# Side-chain substitutions in a minibinder against a META domain-containing protein

How does a small protein grip a surface that offers little to hold? This site on a META domain-containing protein from Rhodoblastus consists largely of strands, where small alanines and glycines lie among long, charged side chains. A binder has to fit that uneven surface while making up for the water it displaces from polar groups.

The target sequence is: MRLAATMVVLALCSFCAPARADEDELAGKWLIEQIRDAGAFDADKTSFELLPNGRVATTVGCNRVIGEPDIRGDRIRFGALAATRMACPPPFDALERHYGAALEAVRRFRFDGDKLVLSDAKGEALILLRPAD

The starting design, a 69-residue minibinder, is: GGHEKSEVKVLSKKQIIEILNFFKKNGRVPSKYSPPLQKAILPMALEIVDLPDEEVPGEVEVRIPQEVQ

Co-folded model of the target and the binder:
Amino acid sequence: MRLAATMVVLALCSFCAPARADEDELAGKWLIEQIRDAGAFDADKTSFELLPNGRVATTVGCNRVIGEPDIRGDRIRFGALAATRMACPPPFDALERHYGAALEAVRRFRFDGDKLVLSDAKGEALILLRPAD
Amino acid sequence: GGHEKSEVKVLSKKQIIEILNFFKKNGRVPSKYSPPLQKAILPMALEIVDLPDEEVPGEVEVRIPQEVQ
Repeated sequence: MRLAATMVVLALCSFCAPARADEDELAGKWLIEQIRDAGAFDADKTSFELLPNGRVATTVGCNRVIGEPDIRGDRIRFGALAATRMACPPPFDALERHYGAALEAVRRFRFDGDKLVLSDAKGEALILLRPAD
Repeated sequence: GGHEKSEVKVLSKKQIIEILNFFKKNGRVPSKYSPPLQKAILPMALEIVDLPDEEVPGEVEVRIPQEVQ
């Protein structure tokens, strides 16, 4: 009769699926509530959608932006972006400039309750999002 | 040095349609675009490949930040 050792195997399995934020939790549709330096805007005219194929489609009410962010663990980097080129009336022209700058600076994400926070490398919030209906 | 600028490319509707037709035939973005541009164009191409020509966007701006990997 042997009694030993079986417990050692269990420790290795604990690394297979640690609970952490990843791209599955980003999936779906979001509204943008805040963008650093942008002032007030109508969140209901915005959208941010991470598609099942890993692409993002997003707008703040005028042009549409499409990209394929690099997502690893809690890190996200939008990189290169393609956007339509409609002329936007104020305030969307300024809002799009602030949003574009914020997207370029995003390096990490976290959740605050059901809200998604996109932040810079220092963890300072750049974009705050809430789930869309 | 001289590597600090973002690269910006504007694609016309005709160029977008040509990219989509090449993509349908070859499974990739045309090699005449630089590797960073190919990476930026591919997500758009995949999203719109099945649109009829009249629904293809009129112009698309592709912006590549200096920090793109």

All structures and binding outcomes here are computed, not measured in a laboratory. Each variant is built on the best design so far and compared with it.

## S6T

Binder Ser6, in the first strand, becomes threonine. The starting design cannot be placed reliably on the target, so the serine's contacts are unknown. Would this variant bind better or worse?

Better, according to the prediction, and S6T is kept. Thr6 hydrogen-bonds to target Glu104. Threonine retains the hydroxyl and adds a branch that favors strands, which may steady this segment.

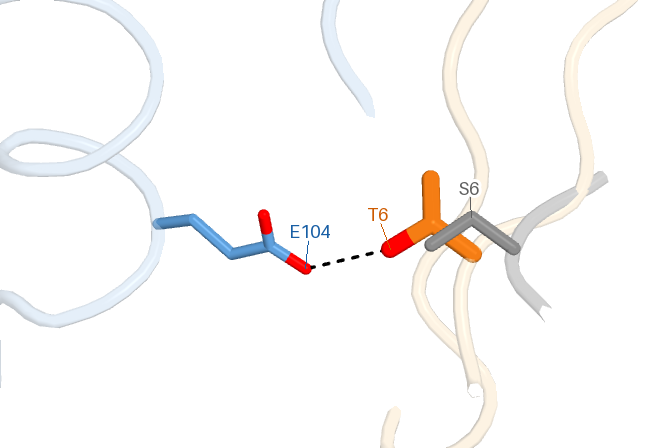
S6T beside target Glu104, with the old side chain in gray, the new one in orange and target residues in blue. The close-ups each come from a single predicted structure, whose polar contacts are dashed; only those that persist from model to model count as bonds in the text.

## V60S

Serine replaces Val60, which sits in the binder's second strand and grazes target Ala82, Ala83 and Thr84. Which way does the affinity move?

Sharply downward in the calculation, so valine stays. The variant has no dependable binding arrangement. Valine's nonpolar bulk and preference for strands may matter more than its light contacts suggest.

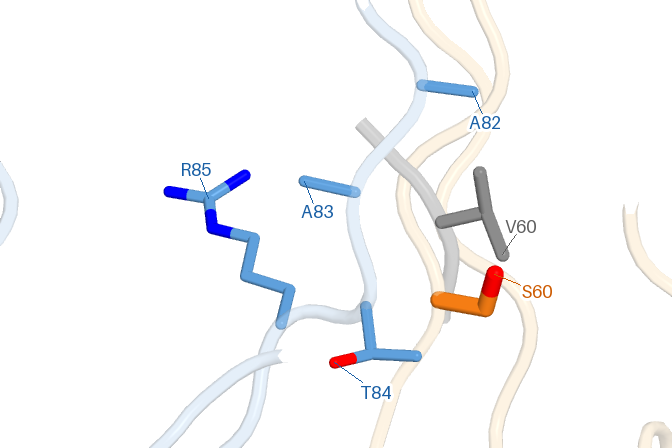
V60S with target Ala82, Ala83, Thr84 and Arg85.

## V62L

Further along that strand, binder Val62 lightly touches target Leu81 and Ala82. How does leucine here affect the favorability of binding?

Predicted favorability rises greatly, and V62L is carried forward. Leu62 rests against target Ala82, its extra reach probably closing a gap. Elsewhere, binder Arg63 gains a salt bridge to target Glu104, while binder Met44 loses its packing against target Ile66 and Ala83.

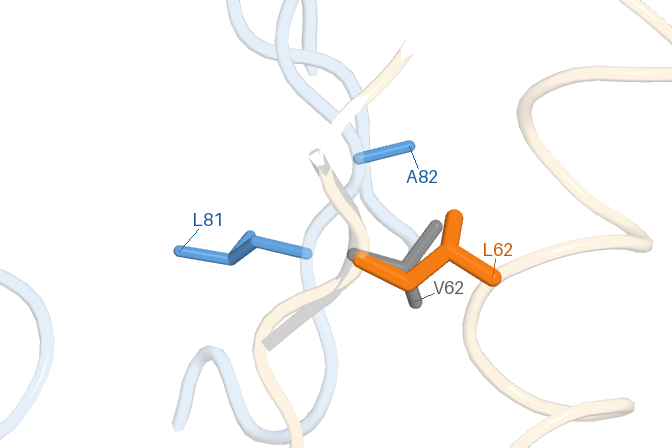
V62L beside target Leu81 and Ala82.

## V60K

Binder Val60, now packed against target Ala82, becomes lysine. What does that do to binding?

It greatly weakens predicted binding, and valine remains. No reliable complex emerges. Since both a small polar residue and a long charged one fare poorly, the position seems to need a compact, nonpolar side chain.

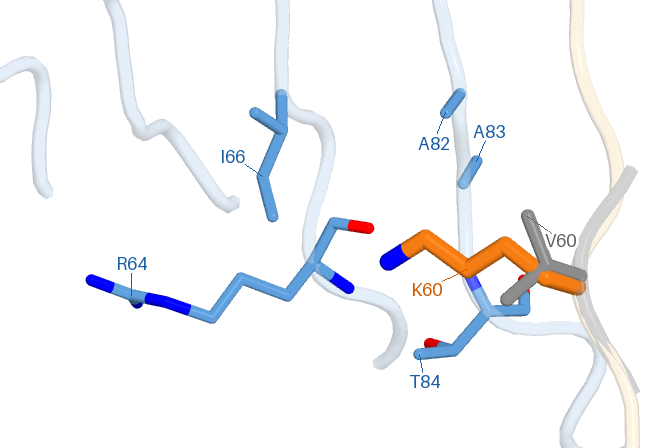
V60K laid onto the earlier design's pose, with target Arg64, Ile66, Ala82, Ala83 and Thr84.

## E61T/L62E/R63L

These substitutions fall in the binder's second strand. Its Glu61 pairs backbones with target Ala83 and forms a salt bridge to target Arg85, its Leu62 meets target Ala82, and its Arg63 pairs with target Leu81 while bridging to target Glu104. Would the variant bind better or worse?

Far worse, the prediction says, and the set is dropped. The binder's placement becomes uncertain. Removing salt-bridge partners and putting a charge at a nonpolar contact could both hurt, but their effects cannot be separated.

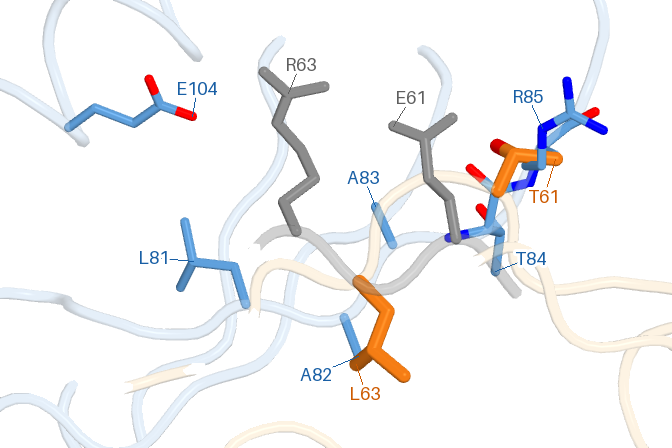
E61T and R63L laid onto the earlier design's pose, with target Leu81 through Arg85 and Glu104.

## P57Q

Pro57, in a binder loop, leans on target Thr84. Where does glutamine here take the affinity?

Steeply down, as modelled, so proline is retained. Gln57 lies against target Met86 instead, and the interface shifts: binder Glu55 gains a salt bridge to target Arg64, while binder Pro43, Leu46 and Val60 lose packing contacts. Proline's rigidity may hold the loop in a shape that suits the wider interface.

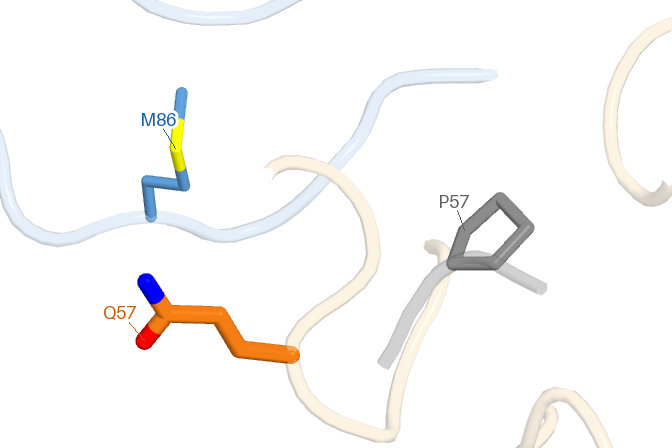
P57Q near target Met86, with the old binder laid onto the new pose.

## A40G

Ala40, in the binder's second helix, brushes target Ala80, Leu81 and Ala82. How does a change to glycine affect the favorability of binding?

Computed favorability falls a long way, and alanine stays. Gly40 makes no lasting target contact. Some polar contacts appear elsewhere, but binder Pro43, Pro57 and Glu59 lose packing. Glycine probably both loosens the helix and leaves a gap.

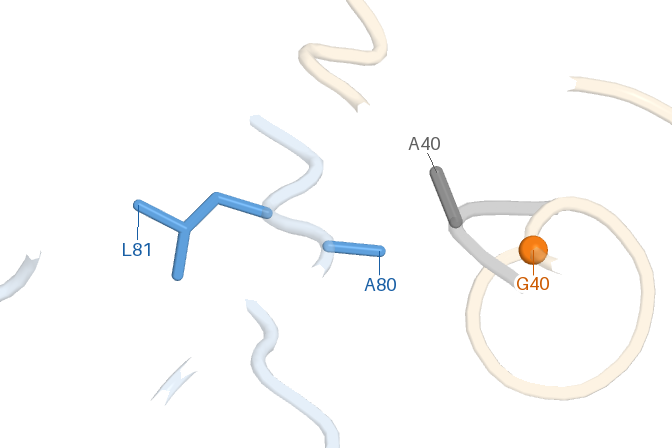
A40G opposite target Ala80 and Leu81.

## T6R/A40M/L46Q

Binder Thr6 now only skims target Glu104. On the binder's second helix, Ala40 grazes target Ala80 through Ala82, and Leu46 rests on target Arg55. What do arginine, methionine and glutamine, respectively, do to binding?

They are predicted to weaken it severely, and none is kept. The variant finds no convincing placement. Methionine may be too large for alanine's space, though either accompanying substitution could be responsible.

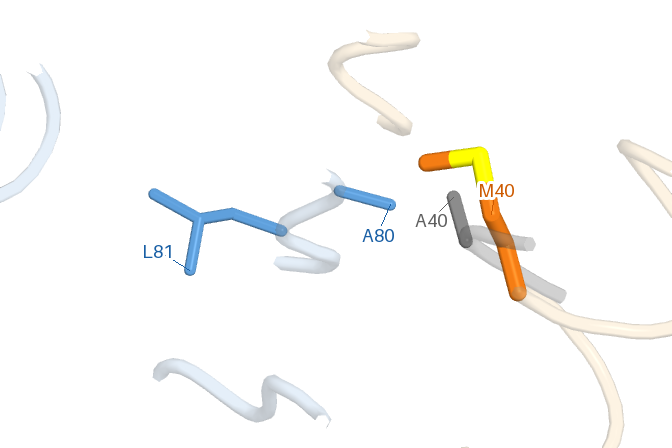
A40M with target Ala80 and Leu81.

## K39N

Asparagine replaces Lys39, a residue of the binder's second helix in faint contact with target Ala80. Would this bind better or worse?

Much worse in the calculation, so lysine stays. The complex is no longer well defined, which that faint contact does not explain. Asparagine's poor fit to helices or the lost charge may contribute.

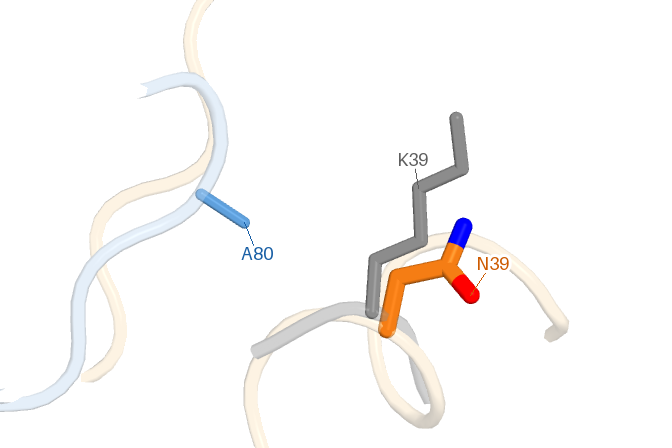
K39N near target Ala80.

## P43H

In the same helix, binder Pro43 nestles against target Arg55, Gly67 and Glu68. In which direction does histidine move the affinity?

Far downward, by prediction, and proline remains. No trustworthy bound structure results. Target Gly67 has no side chain, so a compact proline can approach closely where a larger ring may not fit as well.

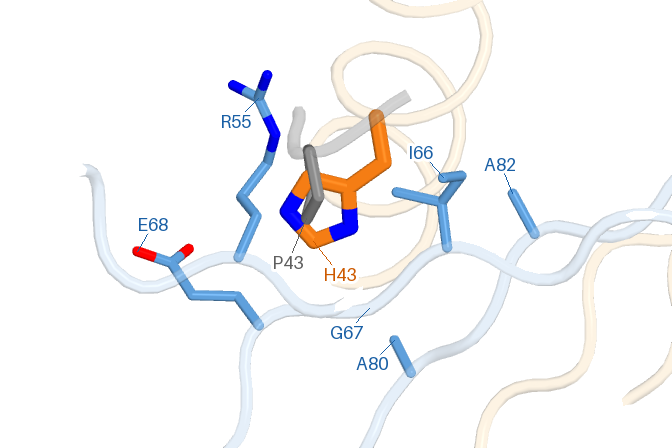
P43H among target Arg55, Ile66, Gly67, Glu68, Ala80 and Ala82.

## P65T

Pro65, in the binder's second strand, sits against target Gly79. How does threonine change the favorability of binding?

It rises substantially in the model, and P65T joins the best design so far. Thr65 forms a backbone hydrogen bond with target Gly79 and also hydrogen-bonds to target Glu104. Proline lacks a backbone NH, so replacing it plausibly lets the strand pairing extend. Binder Lys39 also gains a salt bridge to target Asp70, and both it and binder Ile64 settle against target Ala80.

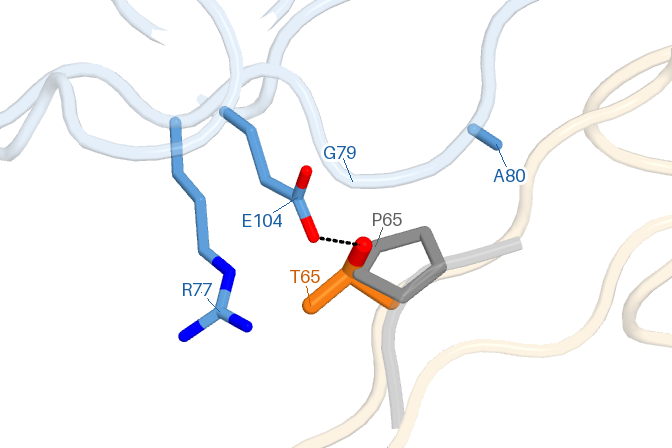
P65T with target Arg77, Gly79, Ala80 and Glu104.

## T65Q

Binder Thr65, hydrogen-bonded to target Gly79 and Glu104, becomes glutamine. What happens to binding?

Predicted binding weakens greatly, so threonine is retained. The variant cannot be positioned with confidence. Glutamine also has a backbone NH, which suggests that threonine's short, branched, strand-favoring side chain matters too.

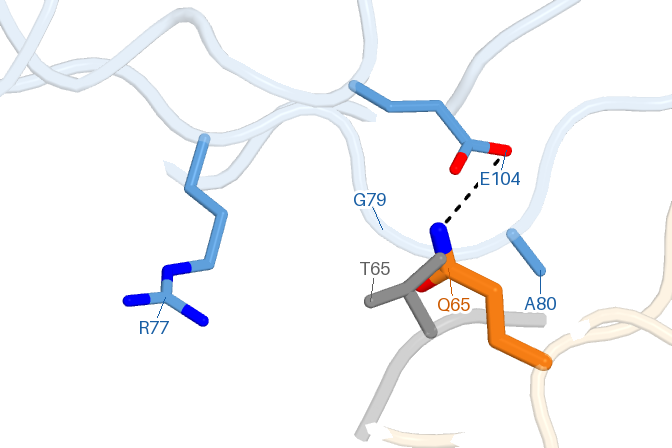
T65Q with target Arg77, Gly79, Ala80 and Glu104.

## L42K/I48F/I64A

Leu42 and Ile48, in the binder's second helix, have no consistent target contact, while Ile64 in its second strand meets target Ala80. Would lysine, phenylalanine and alanine at these positions bind better or worse?

Better, as predicted, and all three are kept. Binder Phe48 reaches target Ile66, Ala64 still meets target Ala80, and Lys42 makes no steady contact. Binder Ala40 gains packing against target Leu81. Meanwhile, binder Glu4 loses a salt bridge to target Arg107, and binder Thr6 and Thr65 lose hydrogen bonds to target Glu104. Improved nonpolar fit may outweigh those losses, but no single substitution can take the credit.

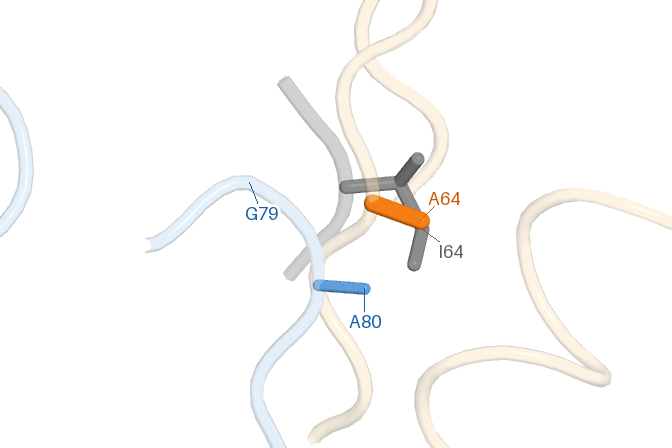
I64A beside target Gly79 and Ala80.

## V10D/L46S/E47V

Val10, in the binder's first strand, lies against target Arg85. In its second helix, Leu46 rests on target Arg55, while Glu47 forms salt bridges to target Arg55 and Arg64 and touches target Ile66. Which way do these substitutions move the affinity?

The expected affinity drops steeply, and the set is discarded. No clear binding mode remains. All three original residues contact target arginines, so lost packing, lost charge pairing or both could be at fault.

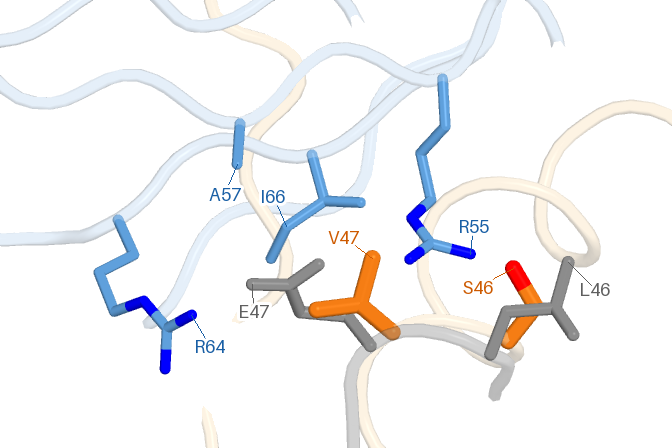
E47V and L46S laid onto the earlier design's pose, with target Arg55, Ala57, Arg64 and Ile66.

## P43Y

Binder Pro43, now seated against target Arg55 and Gly67, becomes tyrosine. How is the favorability of binding affected?

It falls sharply in the prediction, so proline stays. Tyr43 spreads over target Ile66, Gly67, Glu68 and Ala80 and hydrogen-bonds to that glutamate. Some contacts return elsewhere, but binder Ala40 and Met44 lose packing, and binder Phe48 moves from target Ile66 to Thr84. As with histidine, a larger ring may keep the helix from seating well.

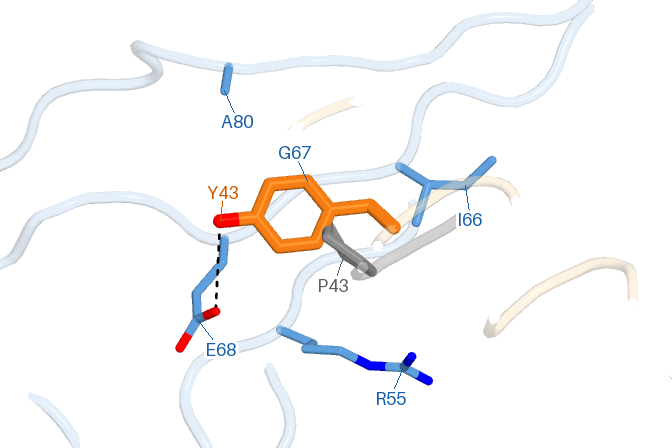
P43Y with target Arg55, Ile66, Gly67, Glu68 and Ala80.

## E4W/M44W/F48Q

Glu4, in the binder's first strand, forms a salt bridge with target Arg77. On its second helix, Met44 and Phe48 meet target Ala82 and Ile66, respectively. What do two tryptophans and a glutamine do to binding?

Modelled binding is far weaker, and none is adopted. Binder Trp4 lies against target Arg77 and Trp44 covers target Ile66 and Ala82, but Gln48 hardly reaches that isoleucine. Binder Glu47 loses its bridge to target Arg64, and binder Val60 its packing against target Thr84. Added bulk may disturb the fit, though the individual effects are unresolved.

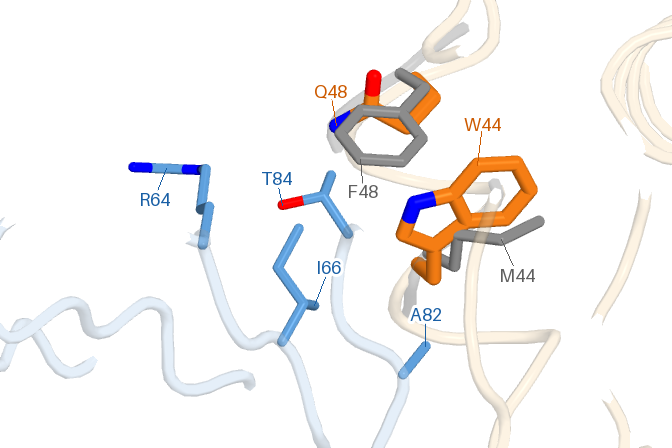
M44W and F48Q with target Arg64, Ile66, Ala82 and Thr84.

## The design carrying S6T/L42K/I48F/V62L/I64A/P65T

The best design overall has a confidently modelled interface and is predicted to bind far better than the start.

Its sequence is: GGHEKTEVKVLSKKQIIEILNFFKKNGRVPSKYSPPLQKAIKPMALEFVDLPDEEVPGEVELRATQEVQ

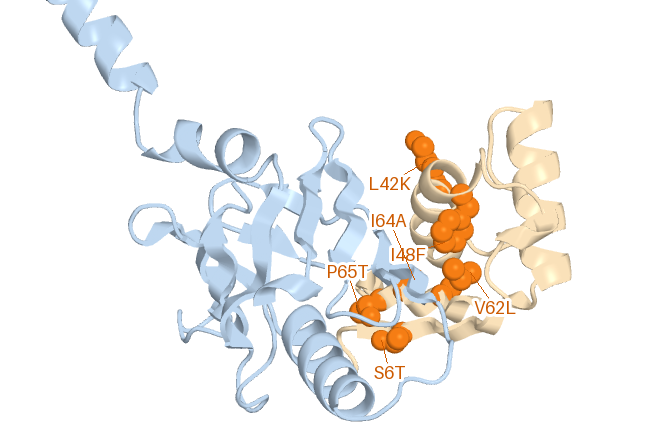
The whole final complex, with the target in pale blue, the binder in pale orange and side chains that differ from the start as orange spheres.

## What this target wants from a binder

The predictions favor a binder strand that pairs with the target's backbone. Binder Glu59, Glu61, Arg63 and Thr65 do this with target Arg85, Ala83, Leu81 and Gly79, respectively. The glutamates also pair with the charge of target Arg85, and the arginine with target Glu104. Between them, nonpolar Val60, Leu62 and Ala64 cover small target side chains. Leucine is preferred over valine at binder position 62, and threonine over proline or glutamine at 65.

On the binder's second helix, the predictions favor compact Ala40 and Pro43, with nonpolar Met44, Leu46 and Phe48 alongside. Binder Lys39 complements target Asp70, and binder Glu47 complements target Arg55 and Arg64. The binder's Pro57 and Thr6 appear to support this arrangement, while its Glu4 and Val10 contact target arginines. Evidence is less direct for positions changed only in groups.

The changes to avoid in the binder are polar residues at 60, glycine at 40, aromatic rings at 43, asparagine at 39 and glutamine at 57. Removing charge partners also looks risky. In these predictions, a side chain that adds contacts of its own can still be a poor trade when its neighbors lose theirs.